The target is Stage III sporulation protein D from Bacillota: MKEQPNKRAVMLGQYIIEHKATVRAAAGKFGISKSTVHKDVSERLKMIAPQLYEQVKEILEINKQERHIRGGLATKRKYQILRNK

The starting binder is a nanobody, numbered sequentially along its chain: EVQLVESGGRLVRTGGSLRLSCAASGDTDSILIVGWFRQAPGKEREVVAEILVEGGWTWHADFVKGRFTISRDNAKNTVYLQMNSLKPEDTAVYYCAALAATPDGGLEYHWGQGTQVTVSS

Structure prediction before any mutation:
């Protein structure tokens, strides 16, 4: 069920942080397009909740880099560094 | 309408601890984020910590990291700020603020009255 766009942006941000989710995974979970997720967590979330936005941005950047990296150890190291922030 | 009441501010010594409370009433279902802010005399108001009402996300400013912890009791609609290892620089009026969704799809901040925290040498 879709909520108001501002509420949806906050909930998308929380989901991405909690699950370290990609845009594609979040889109599937919320039943919305990837472009809608991207707008929500980049444009809308930045204005709504800047602190949440920054954490979401870092997770999404790590996920983007991970697409070409093999081995779970490298992935764990990157998320462990982010977790300490 | 959302109403917020802070309590717990008082005089404490350097190194001491204090727990602030923010009780929410009214249209509490509309609240998305609750935050603690502070304002020292002659300074701008600054964000100290934030918590999502639903979910587990919290955030703390670098200047309080490791010393202050924001938390929430869902059953009581109350948000707390546990303040440990207090310093004279923490002296300020502390405000609770709630970011709430409006029916028109916008967002609106609601502020408490503030509670004074004074940390003596």
């Amino acid at each position: 069920m879709k909520e108001q766009p501002n509420k949806r942006a906050v909930m998308l941000g929380q989901y991405i942080i909690e699950h370290k989710a990609t845009v594609r995974a979040a889109a599937g979970k919320f039943g919305i397009s990837k472009s809608t997720v991207h707008k929500d967590v980049s444009e809308r979330l930045k204005m709504i909740a800047p602190q949440l936005y920054e954490q979401v941005k870092e997770i999404l950047e790590i996920n983007k880099q991970e697409r070409h990296i093999r081995g779970g150890l490298a992935t764990k190291r990157k998320y462990q560094i982010l977790r300490n922030k | 309408e959302v109403q917020l009441v802070e309590s717990g501010g008082r005089l404490v010594r350097t190194g001491g601890s204090l727990r602030l409370s923010c009780a929410a009433s009214g249209d509490t279902d509309s609240i998305l984020i609750v935050g603690w802010f502070r304002q020292a005399p002659g300074k701008e108001r600054e964000v100290v910590a934030e918590i999502l009402v639903e979910g587990g996300w919290t955030w703390h400013a670098d200047f309080v990291k490791g010393r202050f912890t924001i938390s929430r009791d869902n059953a009581k609609n109350t948000v707390y700020l546990q303040m440990n290892s207090l310093k004279p620089e923490d002296t300020a009026v502390y405000y609770c603020a709630a970011l709430a969704a409006t029916p028109d799809g916008g967002l609106e901040y609601h502020w408490g009255q503030g509670t004074q925290v004074t940390v003596s040498s």

All structures and outcomes here are computed predictions about the interface, not measurements.

Q: The binder's Trp57, in CDR2, rests against target Ile17, Gln51, Leu52 and Gln55, and hydrogen-bonds to Gln55. Is the Trp57→Val variant predicted to bind better or worse?

A: Worse; predicted binding drops, and Trp57 stays. The variant has no reliable pose, which suggests that this sequence depends on the broad indole ring to settle onto the target.

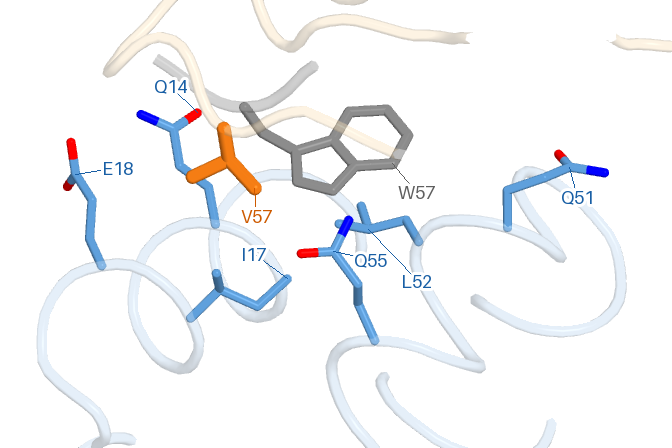
Trp57→Val, with the old side chain gray, the new one orange, and target residues including Ile17, Gln51, Leu52 and Gln55 blue. In every panel, a dashed line is a polar contact in that particular model; the text counts only contacts that most of the models share.

Q: How does Trp57→Tyr, at the same patch, affect the computed favourability of binding?

A: It goes down. The binder cannot be placed with confidence, so an aromatic ring alone apparently does not reproduce tryptophan's fit.

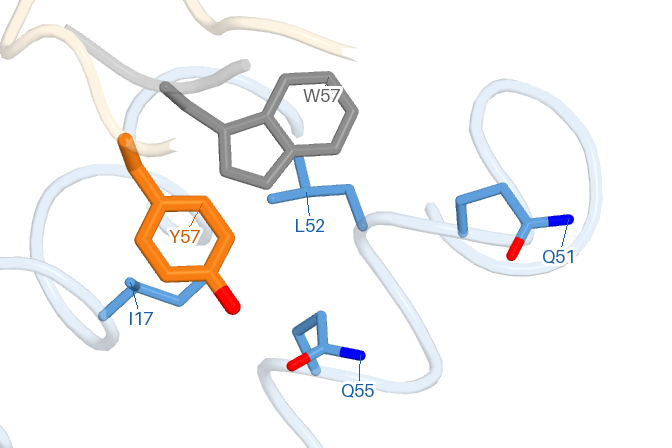
Trp57→Tyr with target Ile17, Gln51, Leu52 and Gln55.

Q: Leu107 in CDR3 lies against target Asn6 and Ile48. Does Leu107→Val make the modelled binder less sticky?

A: No, it is predicted to be far stickier, and this variant becomes the parent sequence. Valine touches the same two residues, so the contacts do not explain the gain. Its shorter, branched side chain may fit between them with less strain.

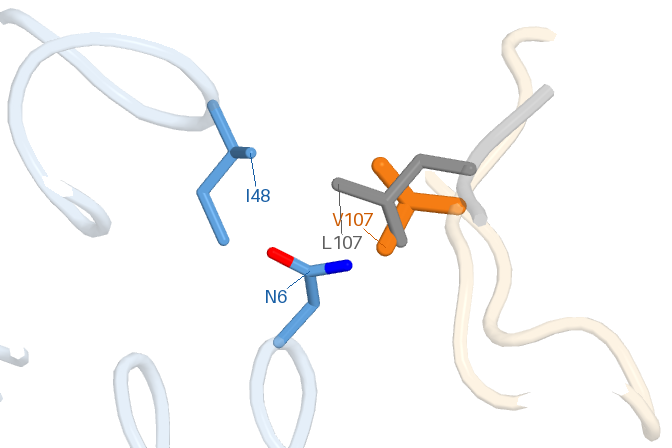
Leu107→Val with target Asn6 and Ile48.

Q: Pro103 in CDR3 grazes target Lys2 and Gln4. If I order Pro103→Leu, should I expect better or worse binding than from the parent sequence?

A: Worse; expected binding drops. Leucine finds no lasting contact with the target, and the loop may lose the stiffness that proline supplies.

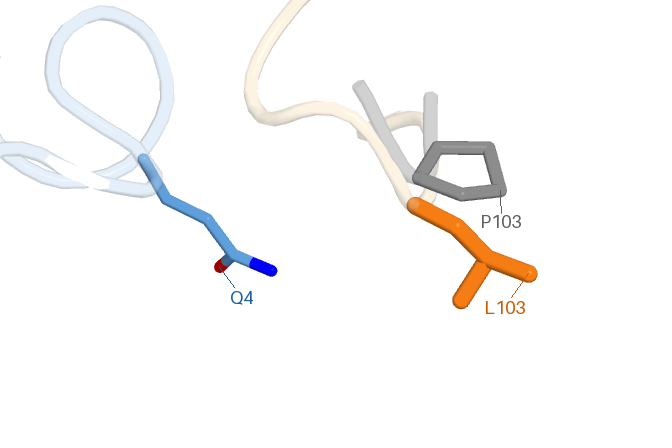
Pro103→Leu with target Gln4.

Q: What does Pro103→Glu, replacing the same lightly engaged proline, do to the predicted favourability of binding?

A: It goes down. Glutamate only brushes target Gln4. Since both a greasy and a charged replacement lose ground, proline probably matters for the shape of the loop.

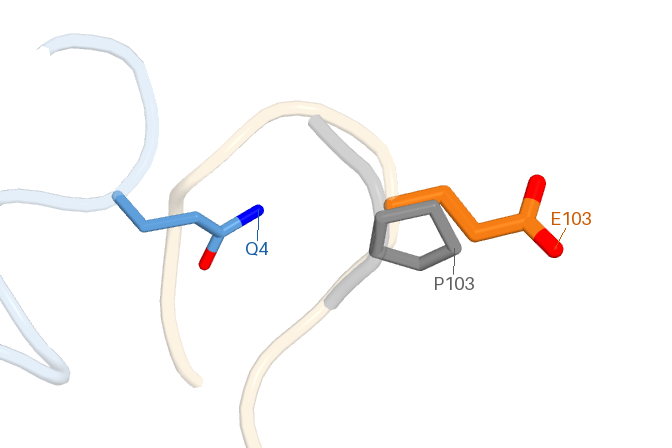
Pro103→Glu with target Gln4.

Q: In the parent sequence, Glu50 of CDR2 just reaches target Gln51. Is the Glu50→Thr variant expected to be less sticky?

A: Yes, far less sticky in the prediction, with no dependable pose. So faint a contact hardly explains the loss; glutamate may also support neighbouring binder side chains.

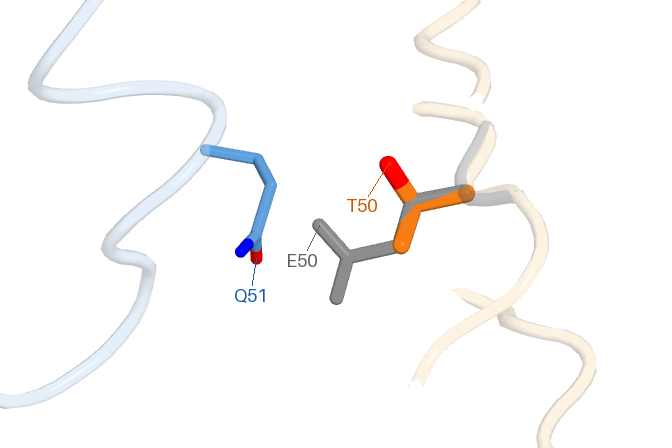
Glu50→Thr, laid onto the parent sequence's pose, with target Gln51.

Q: Trp59 in CDR2 leans on target Gln51. Is Trp59→Leu predicted to bind better or worse?

A: Much worse; predicted binding drops sharply. No convincing pose emerges, perhaps because leucine lacks a flat face for the glutamine to lie against.

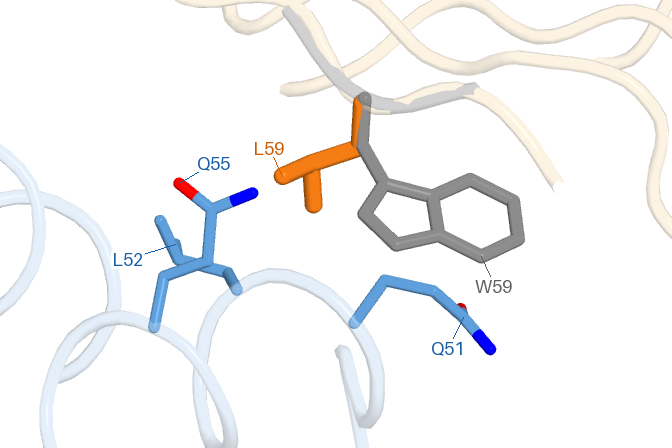
Trp59→Leu, laid onto the parent sequence's pose, with target Gln51, Leu52 and Gln55.

Q: How does the computed favourability of binding respond to Trp59→Gln, again opposite target Gln51?

A: It falls steeply, and the pose is again uncertain. Neither leucine's hydrophobicity nor glutamine's hydrogen bonding stands in for tryptophan, which points to a need for the large ring.

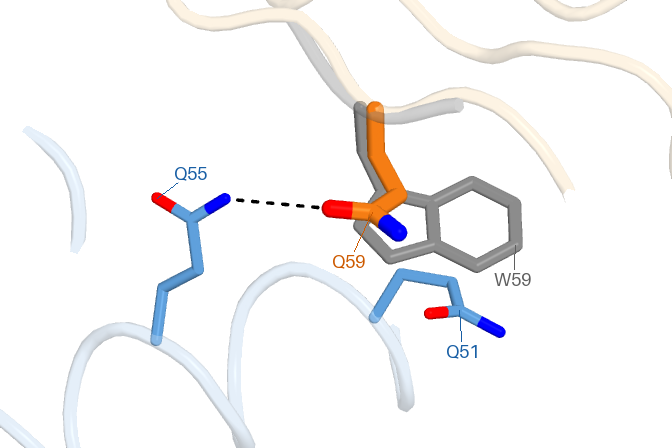
Trp59→Gln with target Gln51 and Gln55.

Q: Gly105 in CDR3 makes a backbone hydrogen bond to target Asn6. Does Gly105→Asp leave the modelled binder less sticky?

A: Yes, it is predicted to be less sticky. Aspartate keeps the bond and adds contact with target Pro5, so lost contacts are not the cause. The loop may need glycine's flexibility, or the charge may be costly near the interface.

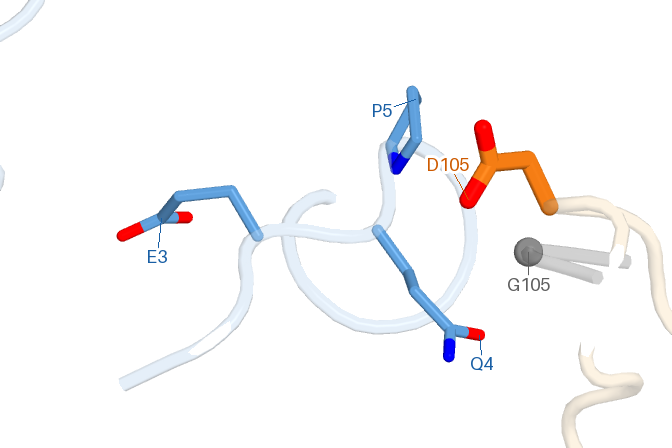
Gly105→Asp with target Glu3, Gln4 and Pro5.

Q: Tyr109 in CDR3 skims target Ile48. Should I expect Tyr109→Phe to bind better or worse?

A: Worse; expected binding drops. Phenylalanine makes the same marginal contact, leaving the loss unexplained, though the hydroxyl may have a role within the binder.

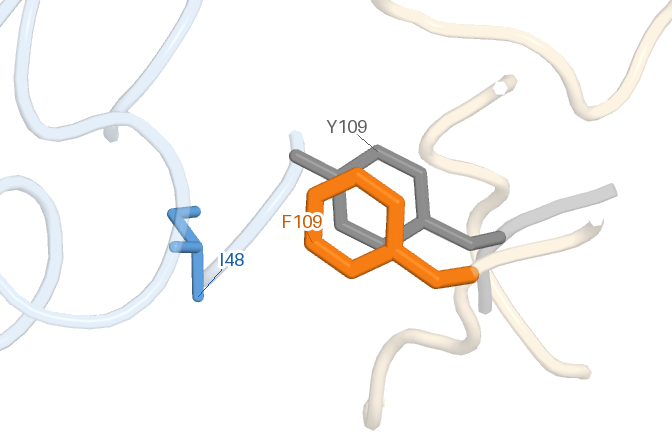
Tyr109→Phe with target Ile48.

Q: Gly55 in CDR2 lightly touches target Gln14. How does Gly55→Asn affect the predicted favourability of binding?

A: It goes down a long way, and no trustworthy pose remains. This turn may need a backbone shape that glycine adopts most easily, or may lack room for a side chain.

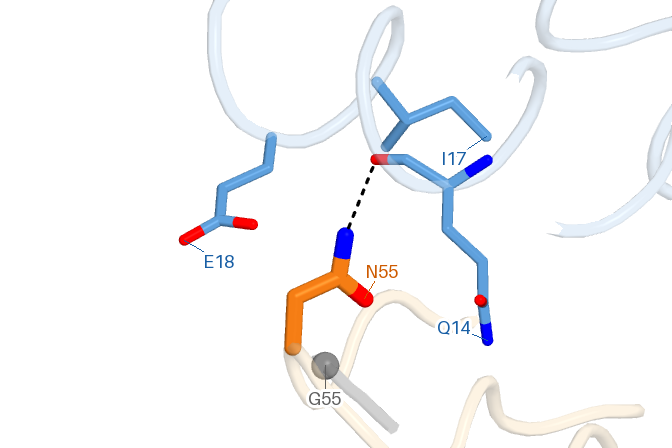
Gly55→Asn with target Gln14, Ile17 and Glu18.

Q: The binder's Trp57 still covers target Ile17, Gln51, Leu52 and Gln55, with a hydrogen bond to Gln55. Is Trp57→His expected to be less sticky?

A: Yes, predicted stickiness falls greatly. The binder's placement becomes unclear, and the smaller, more polar ring is probably a poor partner for target Ile17 and Leu52.

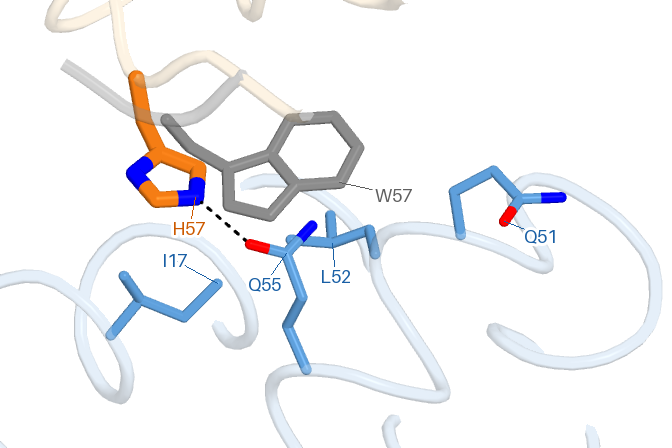
Trp57→His with target Ile17, Gln51, Leu52 and Gln55.

Q: With that same tryptophan replaced in Trp57→Asn, is predicted binding better or worse?

A: Worse; it drops. Asparagine keeps the contact with target Ile17 and the hydrogen bond to Gln55, but gives up Gln51 and Leu52. Binder Ile33 now meets target Val10 and binder Trp59 meets target Gln55, which apparently does not make up for the lost nonpolar surface.

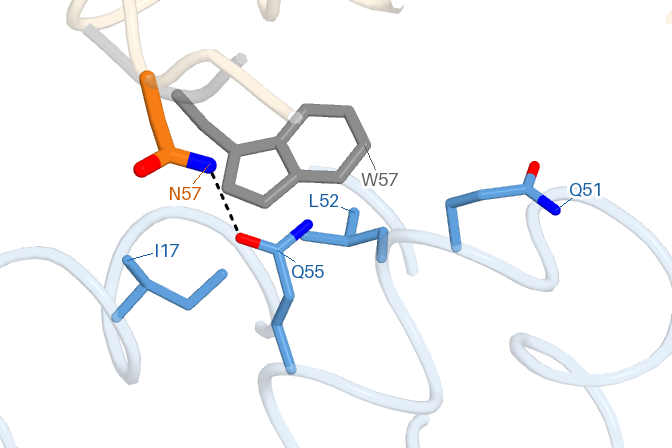
Trp57→Asn with target Ile17, Gln51, Leu52 and Gln55.

Q: Ala101 in CDR3 scarcely reaches target Gln4. What does Ala101→Leu do to the computed favourability of binding?

A: It goes up, and Leu101 joins Val107 in the parent sequence. Leucine lies against target Lys7, probably along the nonpolar stretch of its side chain. Shifts elsewhere may contribute: binder Leu52 gains contact with target Val10 as binder Leu32 loses it, and binder Leu99 meets target Ile48.

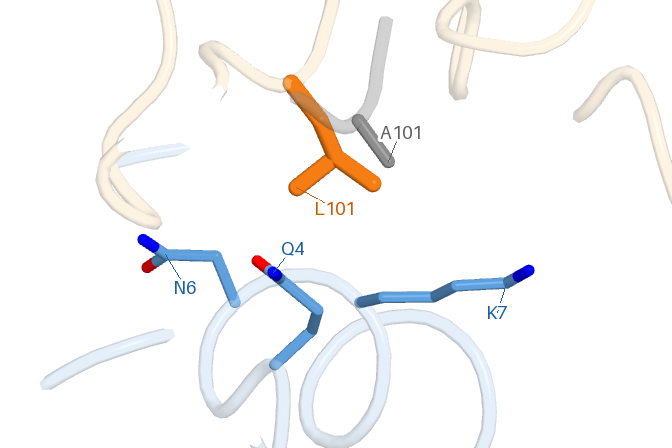
Ala101→Leu with target Gln4, Asn6 and Lys7.

Q: With binder Leu101 now against target Lys7, does Leu101→Tyr make the modelled binder less sticky?

A: Yes, less sticky by prediction. Tyrosine touches target Gln4 as well as Lys7, but its rigid ring may fit less comfortably than leucine despite the wider reach.

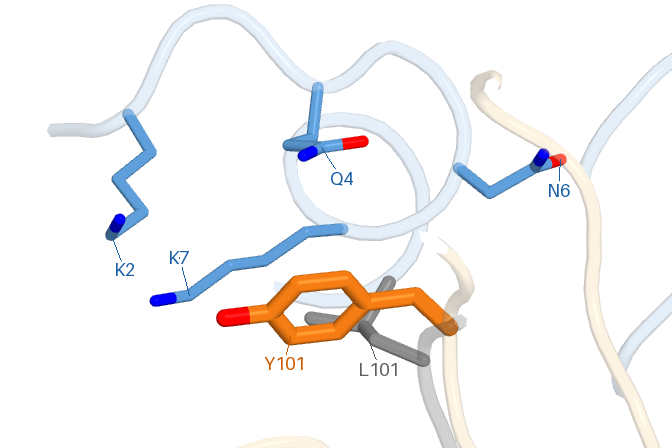
Leu101→Tyr with target Lys2, Gln4, Asn6 and Lys7.

Q: Binder Trp57 now rests on target Ile17, Gln51 and Leu52, hydrogen-bonds to Gln55 and makes a backbone hydrogen bond to Gln14. Is Trp57→Val predicted to bind better or worse than this parent sequence?

A: Better; predicted binding improves, and the replacement is kept. Valine retains the backbone bond and nestles against target Gln14 and Ile17. Binder Gly56 gains a backbone hydrogen bond to target Gln14, binder Leu32 regains target Val10, and binder Leu52 meets the target's own Leu52, while binder Leu99 leaves target Ile48.

The smaller side chain may let CDR2 settle closer to the helix bearing Gln14. The same replacement loses in the starting sequence, so its benefit appears to depend on Val107, Leu101 or both.

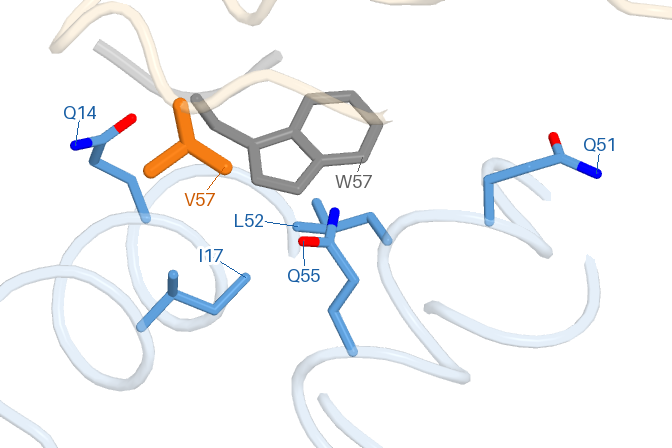
Trp57→Val with target Gln14, Ile17, Gln51, Leu52 and Gln55.

Q: Which variant comes out best overall?

A: The one combining Trp57→Val, Ala101→Leu and Leu107→Val, which has a confidently modelled interface and is predicted to bind far better than the start: EVQLVESGGRLVRTGGSLRLSCAASGDTDSILIVGWFRQAPGKEREVVAEILVEGGVTWHADFVKGRFTISRDNAKNTVYLQMNSLKPEDTAVYYCAALALTPDGGVEYHWGQGTQVTVSS

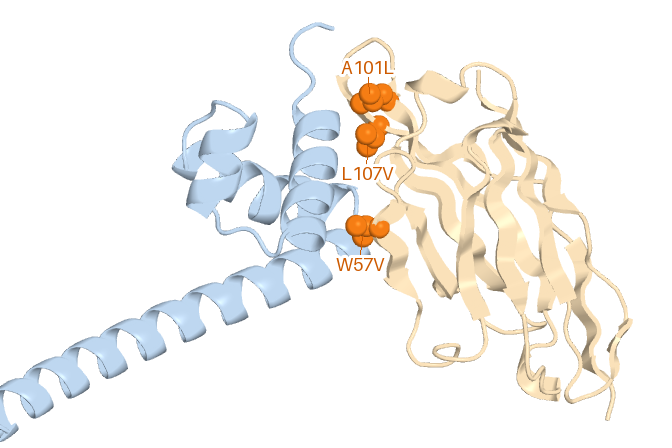
The whole final complex, with the target pale blue, the binder pale orange and the side chains that differ from the start as orange spheres.

Q: What does this target want from a binder?

A: The predictions favour compact nonpolar side chains against its helices. In CDR3, that means valine at 107 against target Asn6 and Ile48, and leucine at 101 along target Lys7. Binder Leu32 and Leu52, never varied here, share target Val10. With Val107 and Leu101 present, valine is preferred at binder position 57, where the backbone of residues 55 to 57 hydrogen-bonds to target Gln14. In the earlier sequences, tryptophan beats every replacement tried there.

The predictions also favour keeping the binder's Trp59 and Glu50 beside target Gln51, along with its Gly55, Pro103, Gly105 and Tyr109. They argue against polar replacements at 57, smaller side chains at 59 and tyrosine at 101, and against assuming that a residue with little target contact is free to change.